Student: Gas vesicle protein GvpG from Oscillatoriales presents helices where oily and aromatic side chains lie among charged ones. How does a minibinder cover the greasy parts without stranding charges away from water?

The target is: MERVLKNFEYTIQKGINNQMPLESKLILLGQIHYAMERGDLTIKEAEKLEERLGIGLKNYQREMEYAVFGELEEEE

The starting binder is: PSELERGHEFLLRILNEMAESIRERIEELGEKGMSPEKVERLKSKLDAALAEAEEEAARALELVKAELAAQ

Backbone model:
């Protein structure tokens, strides 16, 4: 558990320092949530990792919603 | 069977669940009176956004696999 969290923290920080592309962030997001499902991370730990990564399920959903619904806000 | 592949599969499940949630919202707008043409346009935008996200995830998986194979 602590080893898993530290590995994620290292990988995310390295990716941030190298301006990791969206594709790499999506891979890490999936890995974070898979680790949480297995019990290797708590929900609180996963949320902290998502904040550091700069993308989480909420943020990704919001971007997908904007791609679909963004024009509706401008129709008036 | 690696952790990489399992994380990828989990990401795809999440993306499809998000898309289904958004599809339900589009259908609700249709029930509230949005024109059928606009409903179909929003569904097409959703399909395109999901397809793009899945392609991005697939490219990311292949890049990481290639990097690991080069070690």
């Amino acid at each position: 558990m602590e080893r898993v969290l530290k590995n994620f923290e290292y990988t995310i920080q390295k990716g941030i320092n190298n301006q990791m592309p969206l594709e790499s962030k999506l891979i890490l997001l999936g890995q974070i949530h898979y680790a949480m499902e297995r019990g290797d991370l708590t929900i609180k730990e996963a949320e902290k990792l998502e904040e550091r990564l700069g993308i989480g399920l909420k943020n990704y959903q919001r971007e997908m919603e904007y791609a679909v619904f963004g024009e509706l806000e401008e129709e008036e | 069977p690696s952790e990489l592949e399992r994380g990828h599969e989990f990401l795809l499940r999440i993306l499809n669940e998000m898309a289904e949630s958004i599809r339900e919202r589009i259908e609700e707008l249709g029930e509230k009176g949005m024109s059928p043409e606009k409903v179909e346009r929003l569904k097409s935008k959703l399909d395109a956004a999901l397809a793009e996200a899945e392609e991005e995830a697939a490219r990311a998986l292949e890049l990481v696999k290639a990097e690991l194979a080069a070690q």

Tutor: We can compare swaps along the binder's two helices. Every structure and binding effect here is computed rather than measured.

Student: Is it true that swapping the binder's phenylalanine 10 to alanine would leave binding unaffected?

Tutor: No, predicted binding rises sharply. On the first helix, Phe10 lies against the target's His33, Tyr34 and Glu37. Alanine keeps only Tyr34, while binder Leu15 gains the target's Met64. The ring may have been keeping the helix from settling. This variant becomes the current lead.

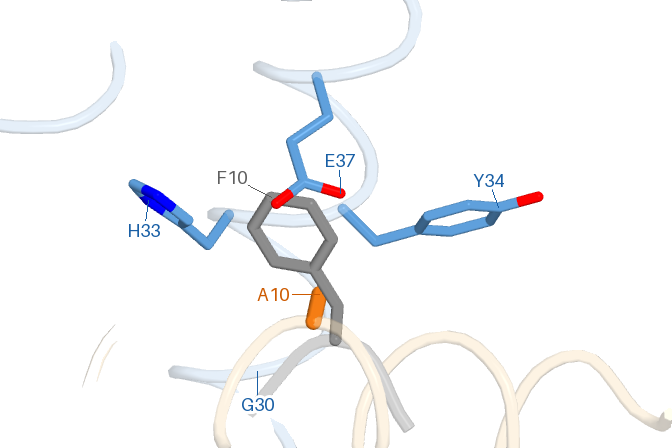
Phenylalanine 10 to alanine, with the old side chain gray, the new one orange, and target Gly30, His33, Tyr34 and Glu37 blue. The close-ups each come from a single predicted structure, whose polar contacts are dashed; the text counts only contacts that most of the models share.

Student: Is the leucine 61 to valine variant worth synthesizing for tighter binding?

Tutor: No, it is predicted to bind worse than the current lead. Either residue on the second helix touches the target's Ile27, but contacts elsewhere with target Tyr34, Tyr60 and Met64 are lost. The shorter side chain may shift how the binder sits, so Leu61 stays.

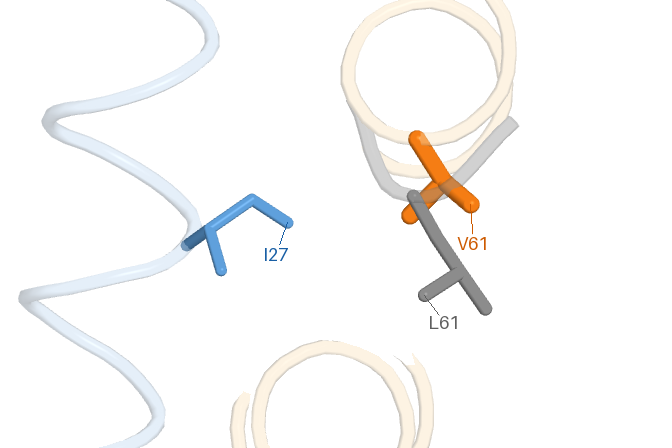
Leucine 61 to valine, beside target Ile27.

Student: Sort leucine 11 to isoleucine into stronger binder, weaker binder or no change.

Tutor: Weaker binder, by prediction. Leu11 on the first helix meets the target's Leu29. Isoleucine adds target Gly30, but binder Ala10 loses target Tyr34 and binder Leu15 loses target Met64. Branching next to the backbone may disturb the fit.

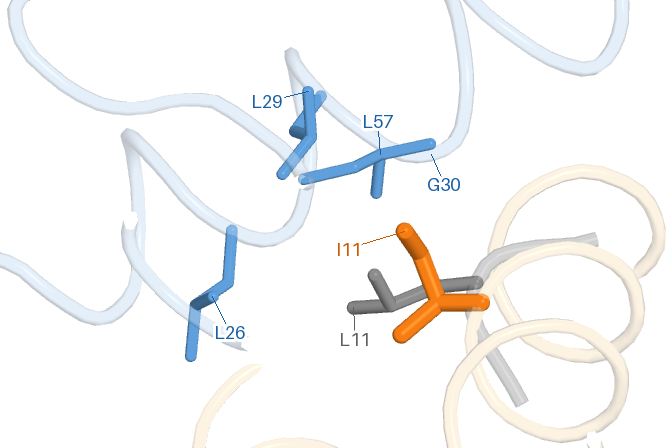
Leucine 11 to isoleucine, with target Leu26, Leu29, Gly30 and Leu57.

Student: Following methionine 18 to isoleucine, how does the binder compare with the current lead?

Tutor: It is predicted to bind far better. This first-helix position keeps the target's Leu57, Tyr60 and Gln61 and adds Met64. A compact, less flexible side chain plausibly fills this mostly oily patch with less freedom to lose. The current lead now carries Ala10 and Ile18.

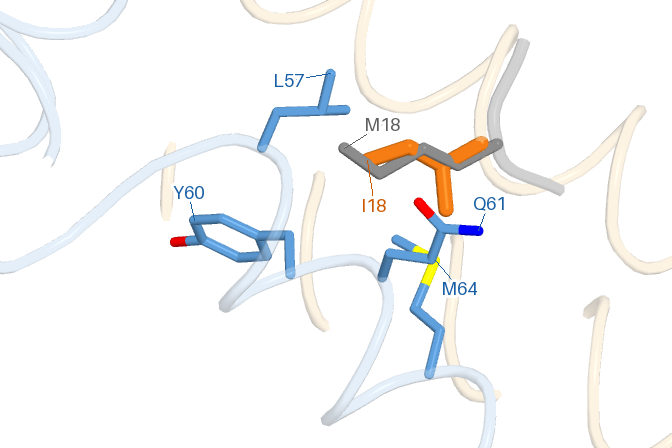
Methionine 18 to isoleucine, among target Leu57, Tyr60, Gln61 and Met64.

Student: How's binding affected by alanine 53 to isoleucine?

Tutor: It isn't, really, in the prediction. Ala53 on the second helix touches the target's Tyr60, and isoleucine also reaches Glu63 and Met64. Meanwhile, the first helix loses contacts with target Leu26 and His33, perhaps cancelling the gain. Ala53 stays.

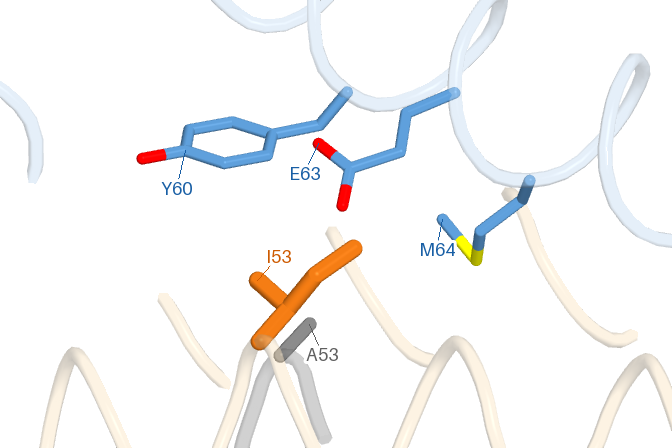
Alanine 53 to isoleucine, near target Tyr60, Glu63 and Met64.

Student: Would you keep the lysine 45 to asparagine variant or drop it?

Tutor: Either way; computed binding hardly shifts. Lys45 on the second helix rests on the target's Val68 and forms a salt bridge with Glu71. Asparagine still touches Val68 and hydrogen-bonds to its backbone and to Glu71, apparently an even trade. The current lead retains lysine.

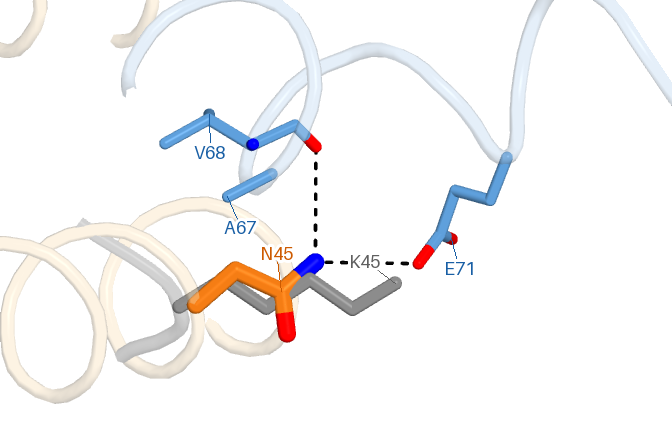
Lysine 45 to asparagine, with target Ala67, Val68 and Glu71.

Student: Is it true that leucine 15 to isoleucine would leave binding unaffected?

Tutor: No, predicted binding drops steeply. Leu15 on the first helix spans the target's Tyr60 and Met64, whereas isoleucine reaches only Tyr60. Binder Ile26 and Ala53 also lose target Val68 and Tyr60, respectively. Leucine and isoleucine are the same size, so shape probably matters here.

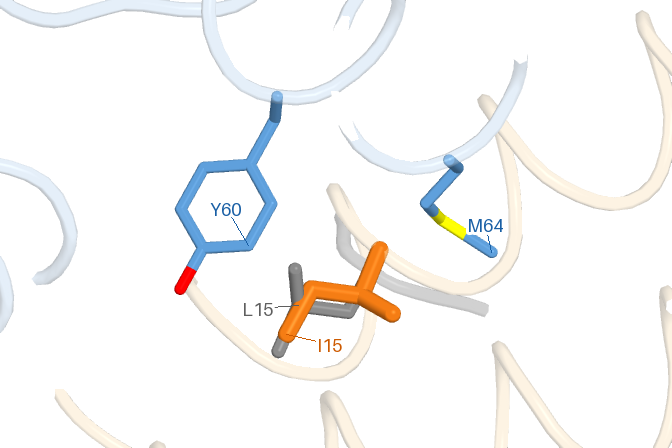
Leucine 15 to isoleucine, beside target Tyr60 and Met64.

Student: Is leucine 42 to tyrosine worth making if I want tighter binding?

Tutor: Probably not; modelled binding looks unchanged. Leu42 on the second helix contacts the target's Val68, Phe69 and Leu72. Tyrosine gives up Leu72, and binder Lys45 loses its salt bridge to target Glu71. The ring seems tolerated without offering an advantage, so leucine remains.

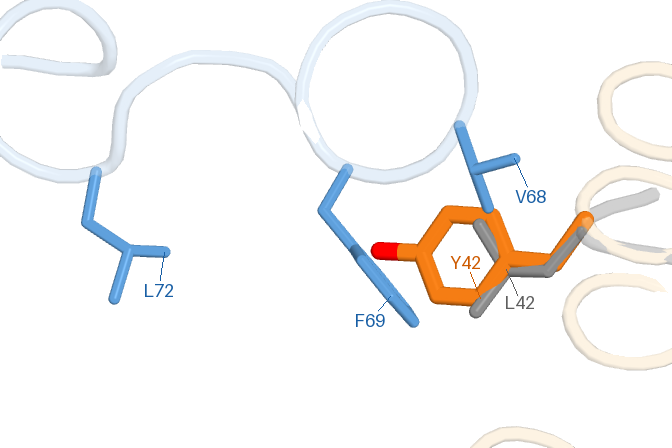
Leucine 42 to tyrosine, with target Val68, Phe69 and Leu72.

Student: Where does lysine 45 to alanine belong: stronger, weaker or no change?

Tutor: No change is predicted. Alanine keeps the contact with target Val68 but cannot pair with Glu71. Together with the asparagine trial, this suggests the salt bridge adds little, perhaps because water competes for both charges. The swap is not carried forward.

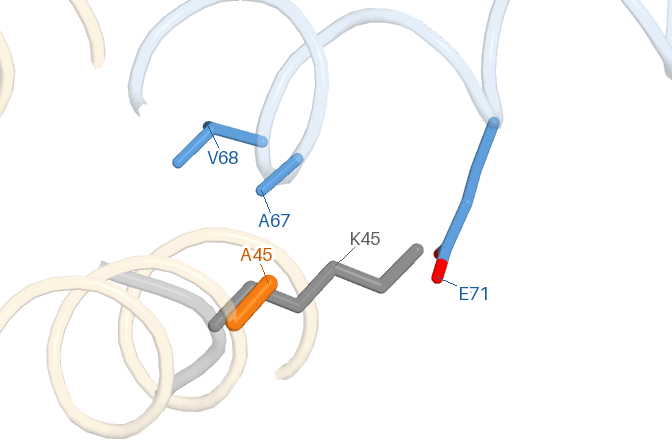
Lysine 45 to alanine, near target Ala67, Val68 and Glu71.

Student: After arginine 41 to lysine, how does the binder compare with the current lead?

Tutor: It is expected to bind comparably. Arg41 on the second helix forms salt bridges with the target's Glu71 and Glu75, while lysine only grazes Glu71. These charge pairs also seem dispensable, though Arg41 stays.

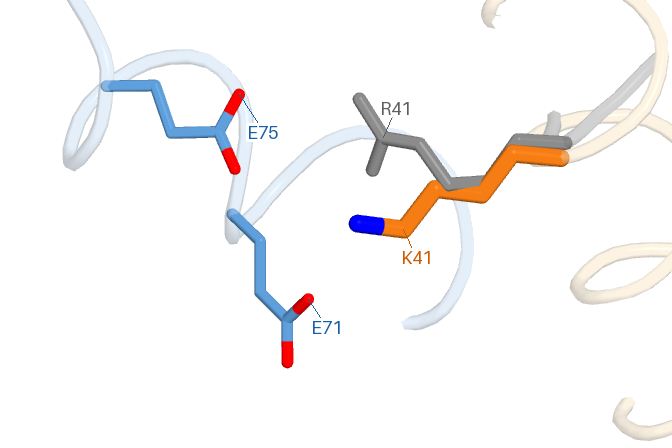
Arginine 41 to lysine, with target Glu71 and Glu75.

Student: How's binding affected by leucine 11 to tyrosine?

Tutor: Very negatively, the prediction says. In the current lead, Leu11 touches the target's Leu26 and Leu29. Tyrosine keeps only Leu29, and contacts elsewhere with target His33, Tyr60 and Met64 disappear. A bulky ring with a polar hydroxyl probably suits this oily spot poorly.

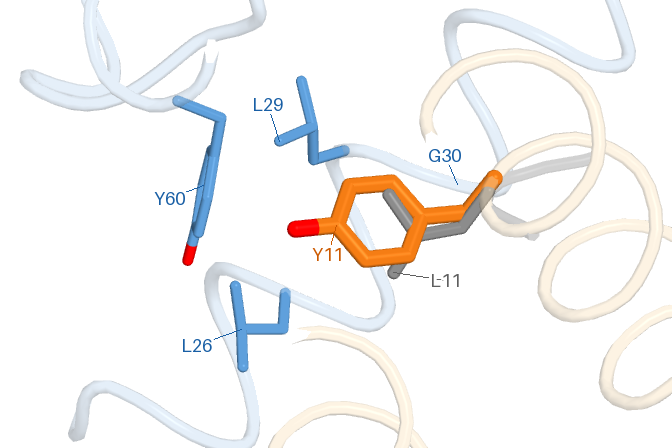
Leucine 11 to tyrosine, among target Leu26, Leu29, Gly30 and Tyr60.

Student: Would you keep or drop leucine 11 to phenylalanine?

Tutor: Drop it; predicted binding suffers. The ring keeps target Leu29 and trades Leu26 for Tyr60, which binder Ile18 no longer touches. The loss is milder than with tyrosine, consistent with an extra cost for the hydroxyl. Since isoleucine also falls short, leucine's shape seems to count beyond its oiliness.

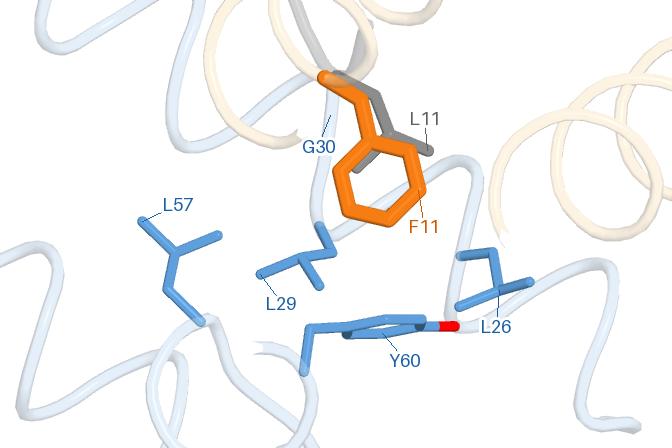
Leucine 11 to phenylalanine, with target Leu26, Leu29, Leu57 and Tyr60.

Student: Is it true that arginine 13 to lysine would leave binding unaffected?

Tutor: Yes, essentially unaffected, as computed. Arg13 on the first helix forms a salt bridge with the target's Glu37, which lysine scarcely reaches. That pairing appears to contribute little, and the current lead is unchanged.

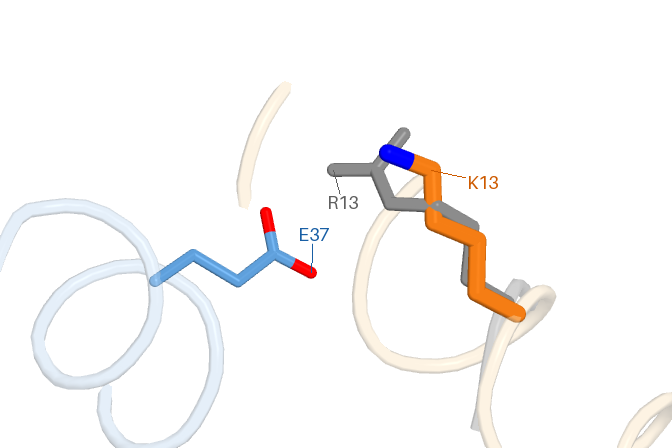
Arginine 13 to lysine, beside target Glu37.

Student: Is alanine 60 to glutamate worth synthesizing for a tighter hold?

Tutor: No, it is predicted to bind far worse. Ala60 on the second helix nestles against the target's Glu23 and Leu26. Glutamate loses both and only brushes target Tyr60, while binder Glu56 loses its hydrogen bond to that tyrosine. Added bulk and repulsion from target Glu23 could both be responsible.

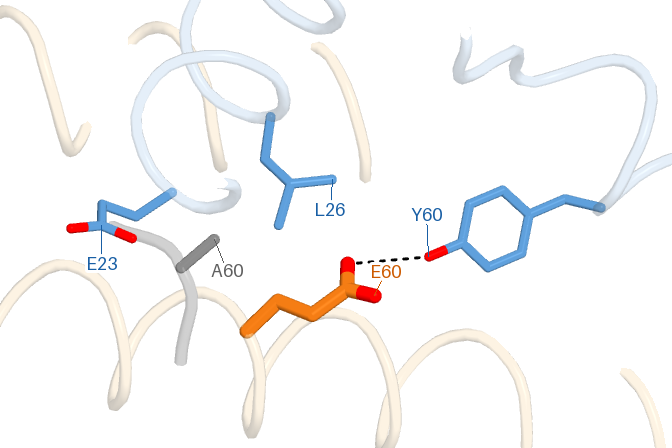
Alanine 60 to glutamate, with target Glu23, Leu26 and Tyr60.

Student: Sort arginine 6 to leucine: stronger, weaker or no change?

Tutor: No change in predicted binding. Both side chains lean from the first helix onto the target's Tyr34. Leucine probably stands in for the hydrocarbon stretch of arginine, with the charge mattering little. Arg6 stays.

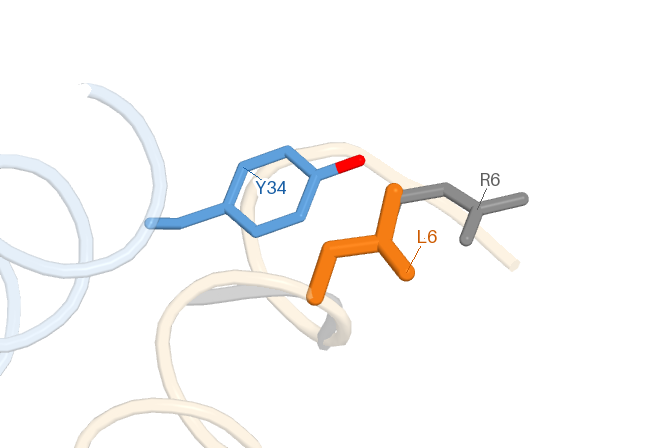
Arginine 6 to leucine, beside target Tyr34.

Student: Following isoleucine 14 to alanine, how does the binder compare with the current lead?

Tutor: It binds better in the prediction, and the swap is kept. Alanine on the first helix still touches the target's His33 and Leu57. Binder Ala49 gains target Met64, while binder Ile18 and Leu42 lose target Tyr60 and Phe69, respectively. These contacts don't clearly explain the gain, though less bulk may ease the fit.

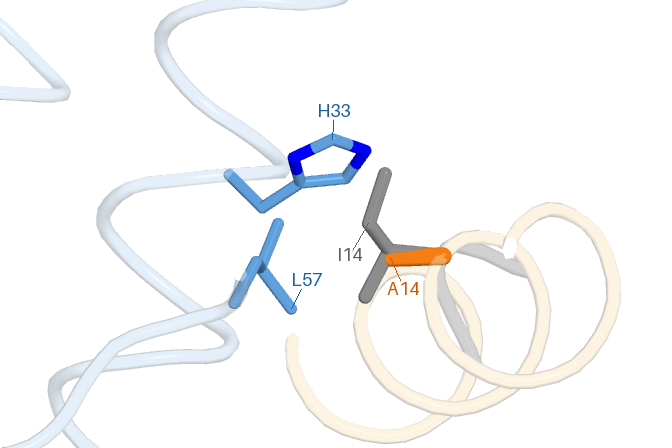
Isoleucine 14 to alanine, with target His33 and Leu57.

Student: Which design comes out best overall?

Tutor: The one combining phenylalanine 10 to alanine, methionine 18 to isoleucine and isoleucine 14 to alanine. It is predicted to bind far better than the start, with a confidently modelled interface.

Its sequence is: PSELERGHEALLRALNEIAESIRERIEELGEKGMSPEKVERLKSKLDAALAEAEEEAARALELVKAELAAQ

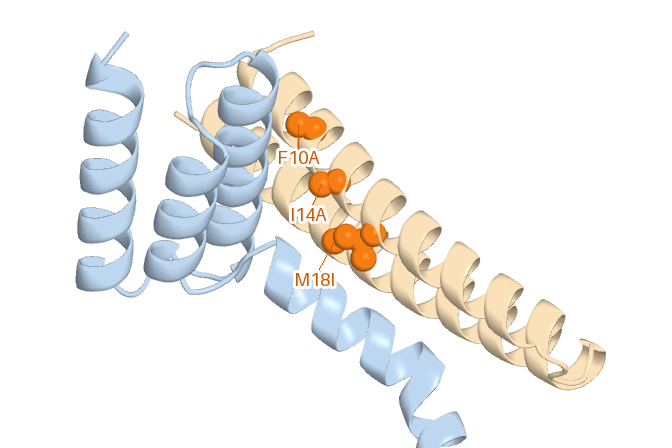
The whole final complex, with the target pale blue, the binder pale orange, and side chains that differ from the start as orange spheres.

Student: So what does this target want from a binder?

Tutor: The predictions favor a closely fitted nonpolar face on the binder's first helix. That means small alanines at 10 and 14 beside target His33, leucine at 11 against target Leu29, leucine at 15 against target Tyr60 and Met64, and isoleucine at 18 by target Leu57 and Gln61. Binder Ile22 and Ile26 extend that face over target Val68 and Phe69, though no trial tests them.

On the second helix, they favor alanine at 60 and leucine at 61. The binder's salt bridges from 13, 41 and 45 each seem expendable, and added bulk at 42 or 53 brings no predicted gain. The swaps to avoid are aromatic rings at 11, isoleucine at 11 or 15, valine at 61 and glutamate at 60, along with any return to the bulkier residues at 10 and 14.